The target is a DUF2255 family protein from an unclassified member of the Chloroflexota. Its sequence is: MSFPPATLALLDRTAEVDIETRSAKGAAHRVPIWVVVDGEDVFVRTYRGDKSRWYRELRAAPGALVAGSKRIGVRAVPATDRESIRRTSDAYRAKYAKSGSLNSMLRQAVLDTTLRLEPA

The site spans strands, helices and loops, and the binder is a 123-residue nanobody (VHH) with the starting sequence: DVQLVESGGGLVQPGGSLRLSCAASGFDDDDYTMGWFRQAPGKEREFIGAIFLNNNDTFYAVSEWGRFTISRDNSKNTLYLQMNSLRPEDTAVYYCAATDGPSFRSASDYYYWGQGTLVTVSS

Folding the sequences together gives this model.
Amino acid sequence: MSFPPATLALLDRTAEVDIETRSAKGAAHRVPIWVVVDGEDVFVRTYRGDKSRWYRELRAAPGALVAGSKRIGVRAVPATDRESIRRTSDAYRAKYAKSGSLNSMLRQAVLDTTLRLEPA
Amino acid sequence: DVQLVESGGGLVQPGGSLRLSCAASGFDDDDYTMGWFRQAPGKEREFIGAIFLNNNDTFYAVSEWGRFTISRDNSKNTLYLQMNSLRPEDTAVYYCAATDGPSFRSASDYYYWGQGTLVTVSS
């Protein structure tokens, strides 16, 4: 299952996309993240590491990406195979080449936080 | 709401040391980055370094500085900037700042700012 082409284009052109997640008690949390698109696949990673709240909540239950006025339901699938990690890193380099924060997202310590997002 | 209050600035001799503090409140979780900046007269705010609240990883603008160290007291929710071997060119207003966004190396990446604390390095 894949996202519509218009959704992929929106995510690809949006520099900071909000991720909305919920705690086990239902409280909503929203933070900006970097989302990358490679082909029909959508990847994310947490530069703050695997203890980040949005990452843990998204691993436990579906969430949503919010880009502009659009809310896109998503579920996370771990994508820790070498190819998915490489694709994600290459897409971050391409999209955020001008950012001084890019290298924080490419660190060995965070590569295993790579997730593929699927429509939910 | 997030509130940040710097303290510890003052007059210090060249070669001296000073530790700045930033008392933070209002975080609803640890998905924040806290940073230190400084602004010398007539200049832009300059990134010094940052710390991720969720794991205490630190990042510095210029690794060869060696003179400045960022640390945290988790029990008091306080961020520190230890400054050693101070020089007259370190004279500036020092700010602590916070962001929940993915970028953290430019002043424009930060949403919350303290009022600043003045450090003067002079004979």
């Amino acid at each position: 299952m894949s996202f519509p082409p218009a959704t992929l284009a929106l995510l690809d052109r949006t520099a900071e996309v909000d991720i909305e997640t919920r705690s086990a008690k239902g409280a909503a949390h929203r933070v900006p993240i970097w989302v990358v698109v490679d082909g029909e696949d959508v990847f994310v990673r947490t530069y703050r590491g695997d203890k980040s709240r949005w990452y843990r909540e998204l691993r436990a239950a579906p969430g949503a990406l919010v880009a502009g006025s659009k809310r896109i339901g998503v579920r996370a699938v771990p994508a820790t195979d070498r190819e998915s990690i490489r694709r994600t890193s290459d897409a971050y380099r391409a999209k955020y080449a001008k950012s001084g924060s890019l290298n924080s997202m490419l660190r060995q310590a965070v590569l295993d936080t790579t997730l593929r997002l699927e429509p939910a | 709401d997030v509130q940040l209050v710097e303290s510890g600035g003052g007059l210090v001799q060249p070669g001296g040391s000073l530790r700045l503090s930033c008392a933070a409140s209002g975080f609803d979780d640890d998905d924040y980055t806290m940073g230190w900046f400084r602004q010398a007269p007539g200049k832009e705010r300059e990134f010094i370094g940052a710390i991720f609240l969720n794991n205490n990883d630190t990042f510095y603008a210029v690794s060869e500085w060696g003179r400045f160290t960022i640390s945290r007291d988790n029990s008091k929710n306080t961020l520190y900037l230890q400054m050693n071997s101070l020089r007259p060119e370190d004279t500036a207003v020092y700010y602590c700042a916070a962001t929940d966004g993915p970028s953290f190396r430019s002043a424009s990446d930060y949403y919350y700012w303290g009022q600043g604390t003045l450090v003067t390095v002079s004979s």

On the target, the basic residues R48, R53 and R107 border a surface that includes P32, W34, Y47 and the acidic E16. Numbering is sequential along each chain and follows no antibody scheme. All structures and binding outcomes here are computed, not measured. Each candidate is made from, and compared with, the best design so far, called the template.

## Candidate 1: D29L

The predicted outcome of D29L is a loss of binding. In the template, this CDR1 aspartate lies against target R53 and forms a salt bridge with it. Leucine cannot pair with the charge, which probably explains the loss, although the variant cannot be placed reliably on the target.

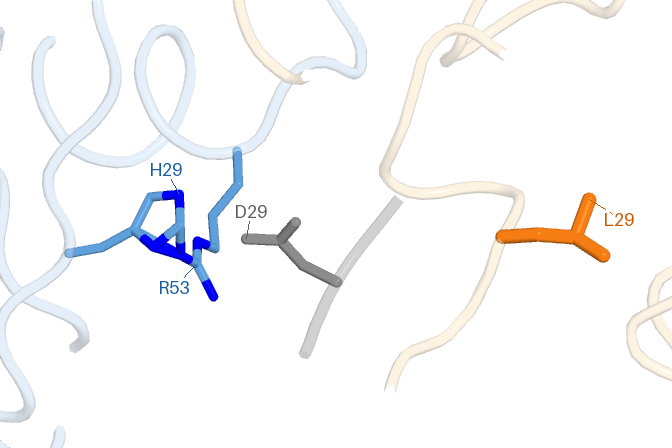
D29L overlaid on the template pose, with the old side chain gray, the new one orange and target H29 and R53 blue. In every panel, a dashed line is a polar contact in that particular model; the text follows the consensus of the predictions, so the two can differ.

## Candidate 2: G101Q

Consider G101Q, which tends to worsen predicted binding. Binder G101, in CDR3, hydrogen-bonds through its backbone to target Y47 and R48. Glutamine may disturb this arrangement without adding a compensating interaction, but its contacts are uncertain.

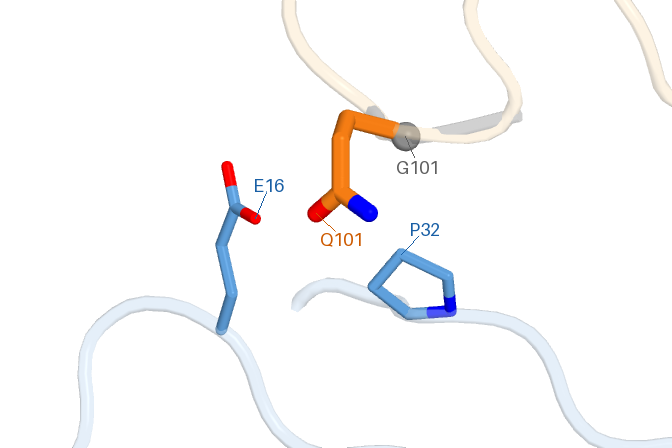
G101Q overlaid on the template pose, beside target E16 and P32.

## Candidate 3: P102I

P102I gives a worse binder in the predictions. The CDR3 proline nestles against target E16, P32, I33 and W34, whereas the variant has no dependable binding geometry. Isoleucine is also nonpolar, so the ring's shape or backbone restraint probably matters.

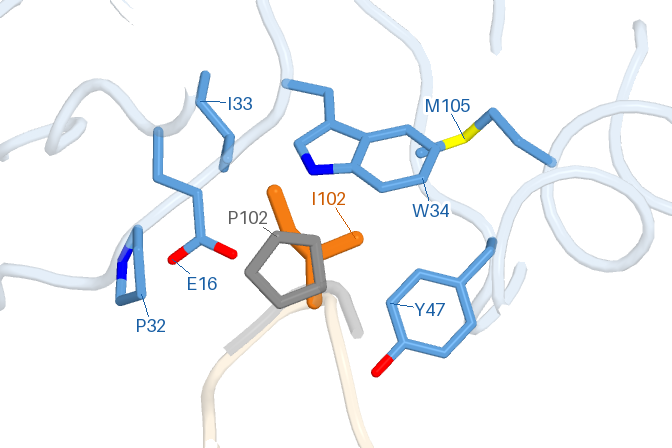
P102I among target residues including E16, P32, I33 and W34.

## Candidate 4: N54F

Carrying N54F, the binder is predicted to bind worse than the template. Binder N54, in CDR2, rests on target R48 and hydrogen-bonds to its backbone. The variant's placement is uncertain, but a phenyl ring cannot supply that bond, a plausible cause of the loss.

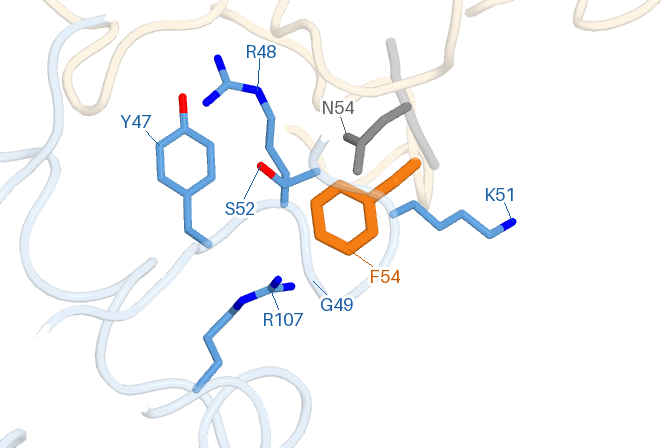
N54F near target residues including Y47, R48, K51 and S52.

## Candidate 5: D28S

Relative to the template, D28S makes the modelled interaction weaker. This CDR1 aspartate only grazes target H29 and R53, and the variant yields no reliable complex. The contacts do not explain the result, though longer-range attraction to R53 may contribute.

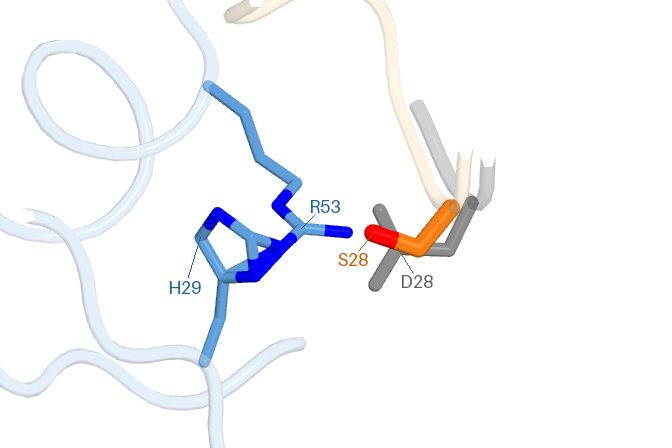
D28S overlaid on the template pose, beside target H29 and R53.

## Candidate 6: D100N

The computed verdict on D100N is improved binding. This CDR3 residue keeps its backbone hydrogen bond to target R48 and now contacts target V31, while binder S103 settles against target W34. A neutral amide may be easier than a carboxylate to bury beside a nonpolar surface. D100N is carried forward in the template.

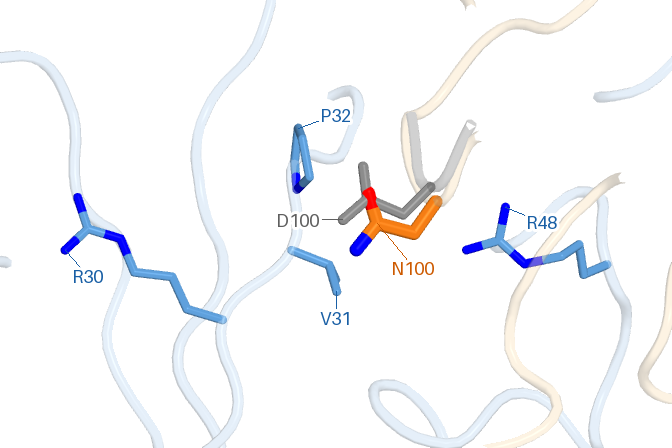
D100N with target R30, V31, P32 and R48.

## Candidate 7: T33W

The predicted outcome of T33W is a large loss of binding. The small CDR1 threonine hydrogen-bonds to target Y47. Tryptophan removes the hydroxyl and probably crowds this spot, although no trustworthy geometry emerges for the variant.

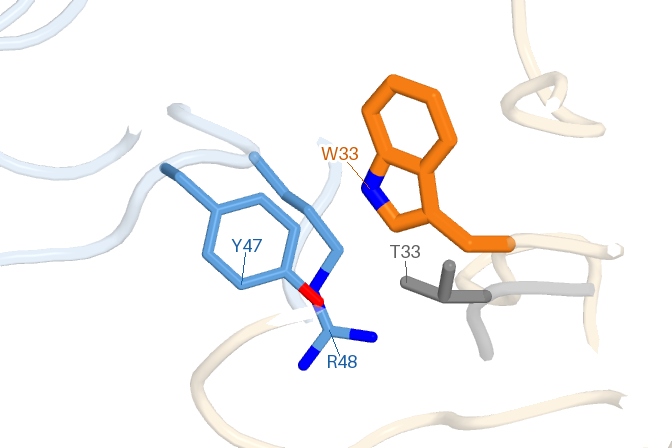
T33W with target Y47 and R48.

## Candidate 8: P102W

Consider P102W, which is expected to worsen binding greatly. The proline's fit against target E16, P32, I33 and W34 gives way to a poorly defined complex. Together with P102I, this suggests that the patch suits a compact, rigid ring better than added hydrophobic bulk.

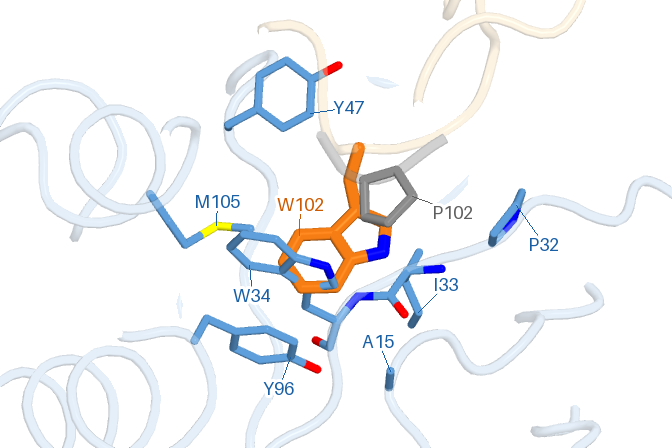
P102W overlaid on the template pose, among target residues including P32, I33, W34 and Y47.

## Candidate 9: D31H

D31H gives a far worse binder in the predictions. In the template, this CDR1 aspartate forms a salt bridge with target R48 and hydrogen-bonds to target S52 and the R53 backbone. Histidine, larger and without the negative charge, is unlikely to sustain that network, and its own contacts remain unresolved.

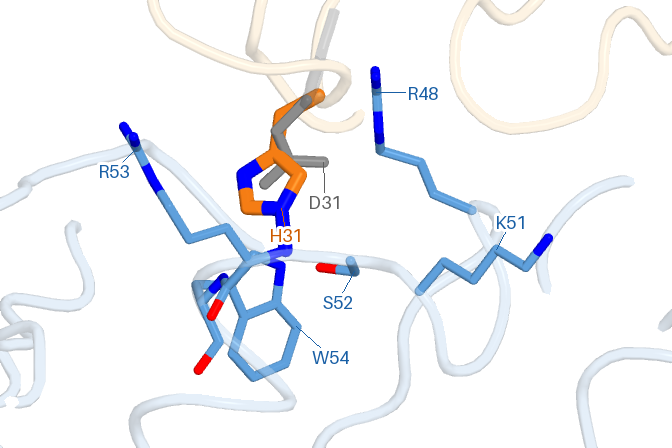
D31H with target R48, K51, S52, R53 and W54.

## Candidate 10: S103Y

Carrying S103Y, the binder is predicted to bind far worse than the template. The CDR3 serine sits against target W34, and the variant cannot be positioned with confidence. A rigid aromatic ring may be too bulky here.

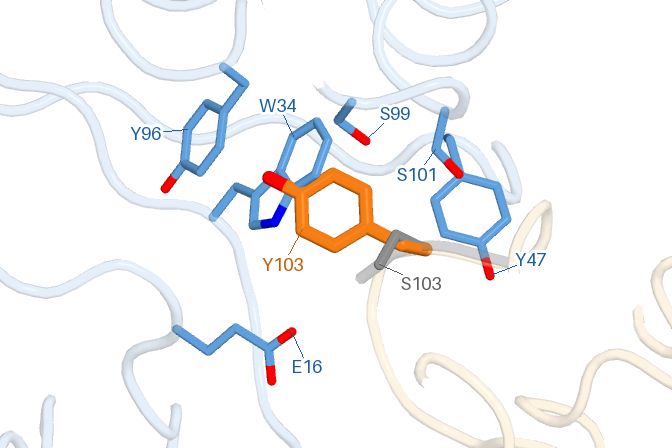
S103Y overlaid on the template pose, near target residues including E16, W34, S99 and S101.

## Candidate 11: N54D

Relative to the template, N54D makes the modelled interaction much weaker. Aspartate matches asparagine in size but cannot donate a side-chain hydrogen bond to the target R48 backbone. The variant's geometry is uncertain, but the result suggests that the amide matters more than a charge complementary to nearby basic residues.

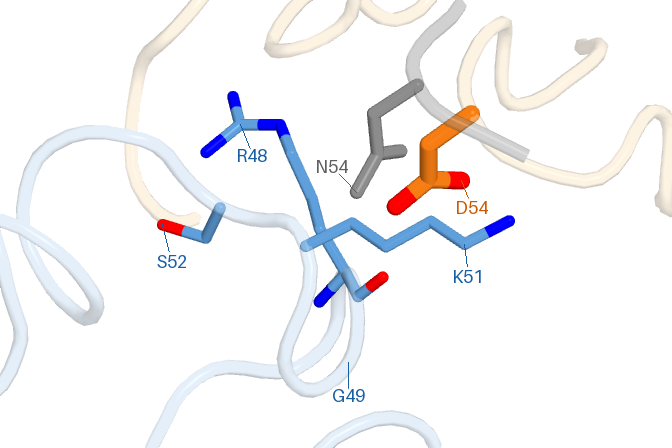
N54D with target R48, G49, K51 and S52.

## Candidate 12: G101R

The computed verdict on G101R is greatly improved binding. Arginine keeps the backbone hydrogen bond to target Y47, though not to R48, lies along target E16 and P32, and forms a salt bridge with E16. That charge pair, unavailable to glutamine, may explain why the two mutations differ, although they were made on different templates.

Elsewhere, binder D29 and D31 gain hydrogen bonds to target H29, and the binder Y32 backbone gains one to target R48. Binder D31 loses its salt bridge and N100 its backbone bond to that arginine, and binder T33 loses its bond to target Y47. The template becomes D100N/G101R.

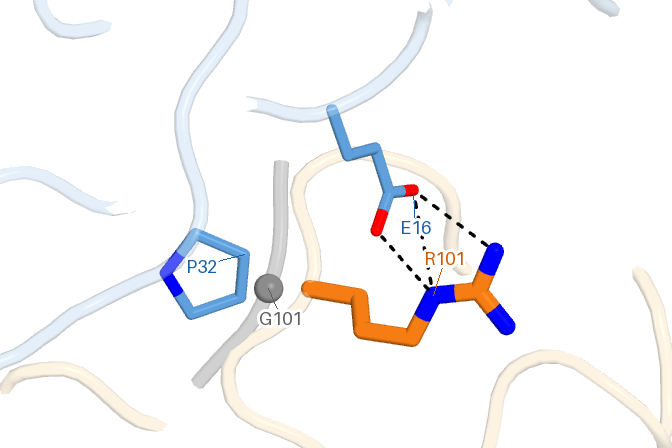
G101R with target E16 and P32.

## Candidate 13: R105T

R105T gives a better binder in the predictions. The CDR3 arginine contacts target G100 and hydrogen-bonds to its backbone. Threonine gives up that bond but lies against both G100 and S101, suggesting that a short side chain fits this target loop better. Among other shifts, binder T33 switches its hydrogen bond from target R48 to Y47, and binder D31 and F52 gain contact with target V31 and R48, respectively. The template becomes D100N/G101R/R105T.

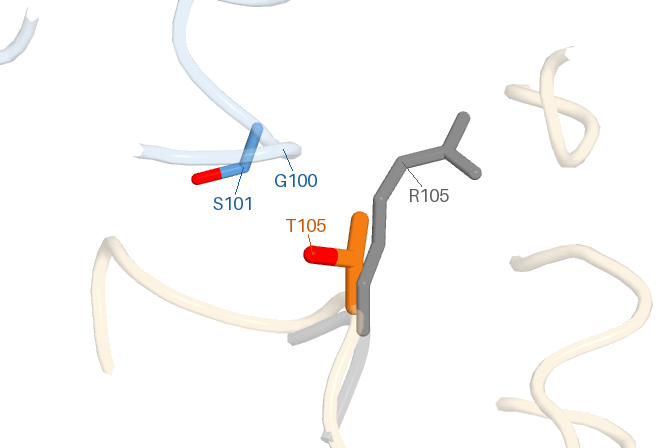
R105T with target G100 and S101.

## Candidate 14: N54F

On this template, the predicted outcome of N54F is a large loss of binding. Asparagine hydrogen-bonds to target R48 and contacts R48, K51 and S52, whereas phenylalanine retains only K51 and S52. Binder D31 also loses hydrogen bonds to target S52 and the W54 backbone, so the disturbance appears to reach CDR1.

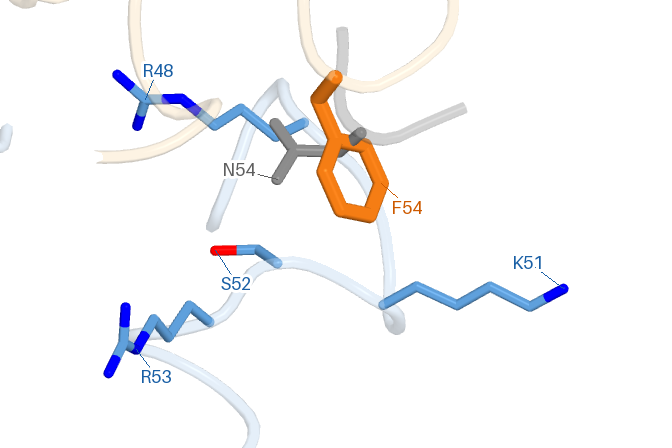
N54F with target R48, K51, S52 and R53.

## Candidate 15: N54Y

Consider N54Y, which is expected to worsen binding greatly. Tyrosine leans on target R48 and K51 but lacks the hydrogen bond to R48, and binder D31 again loses its bond to the target W54 backbone. Adding a hydroxyl to the ring apparently does not replace the small amide.

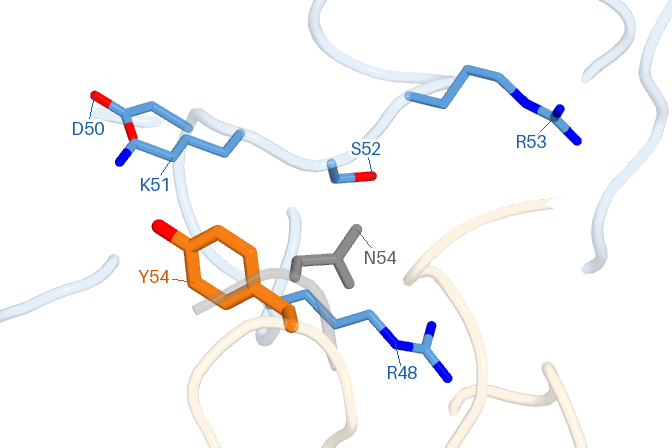
N54Y with target R48, D50, K51, S52 and R53.

## Candidate 16: F104S

Carrying F104S, the binder is predicted to bind far worse than the template. The CDR3 phenylalanine covers target Y47, S101 and S104, while serine makes only a backbone hydrogen bond to S101. New bonds from binder Y32 and T33 to target R48 seem unable to offset the lost aromatic packing.

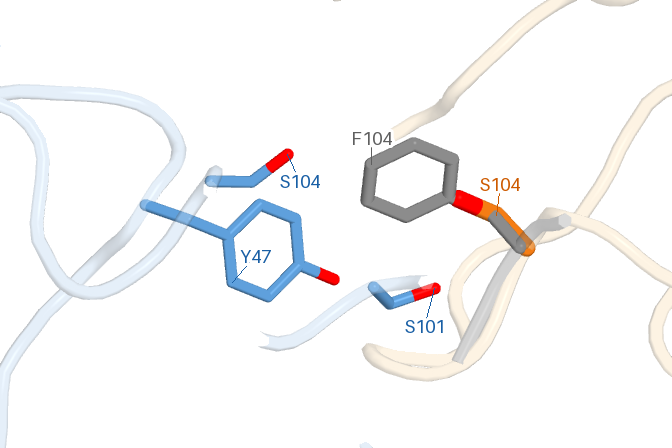
F104S with target Y47, S101 and S104.

## Candidate 17: Y111D

Relative to the template, Y111D makes the modelled interaction neither stronger nor weaker. The CDR3 tyrosine only brushes target P32, and aspartate makes no persistent contact, consistent with a peripheral position. In CDR1, binder D28 and D30 gain salt bridges to target R53 as D29 and D31 lose contacts, changes that may cancel. The mutation is not kept.

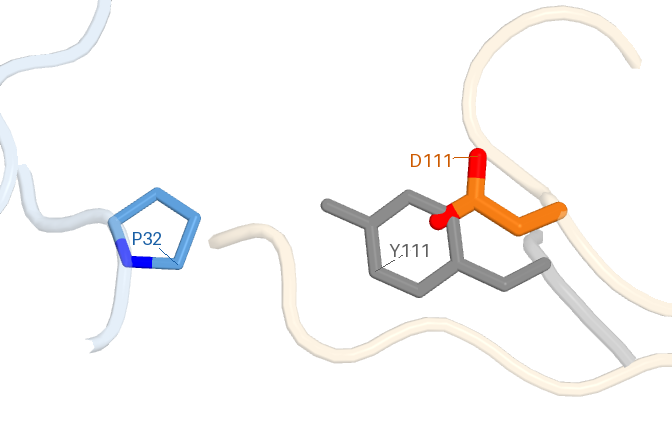
Y111D with target P32.

## Candidate 18: S103E

The computed verdict on S103E is essentially unchanged binding. In this template, serine makes only marginal contact, whereas glutamate rests on target W34 and hydrogen-bonds to target S99 and S101. Its flexibility may let it fit where tyrosine seemingly does not, with the cost of desolvating its charge offsetting the new bonds. The template keeps serine.

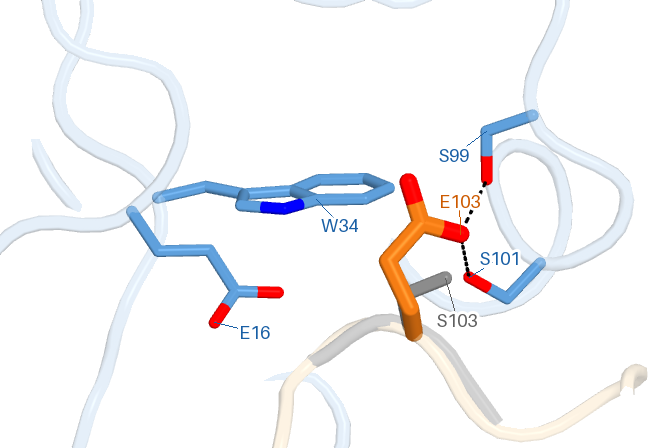
S103E with target E16, W34, S99 and S101.

## Final design and target preferences

The best design is D100N/G101R/R105T, predicted to bind far better than the start and modelled with a confident interface. Its sequence is: DVQLVESGGGLVQPGGSLRLSCAASGFDDDDYTMGWFRQAPGKEREFIGAIFLNNNDTFYAVSEWGRFTISRDNSKNTLYLQMNSLRPEDTAVYYCAATNRPSFTSASDYYYWGQGTLVTVSS

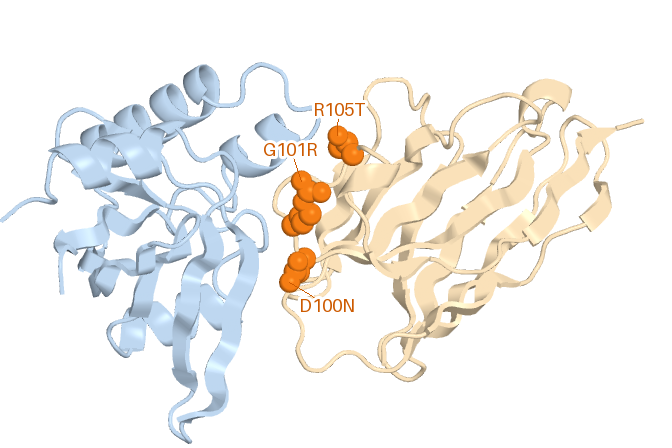
The final complex, with the target pale blue, the binder pale orange and the D100N/G101R/R105T side chains as orange spheres.

In CDR3, the predictions favor arginine at 101 to pair with target E16, proline at 102 against target P32, I33 and W34, and phenylalanine at 104 over target Y47. A neutral amide at 100 and a short threonine at 105 support this core.

In CDR1, they favor aspartates at 28, 29 and 31 around target H29 and R53, and a small hydroxyl side chain at 33 for target Y47. In CDR2, they favor asparagine at 54, hydrogen-bonded to target R48. Binder F52, N55, D57 and F59 also contact the target, but their preferences are untested.

The predictions argue against removing the charges at binder positions 28, 29 and 31, replacing P102 or N54, shrinking F104 to serine, or placing bulky aromatic rings at 33 or 103.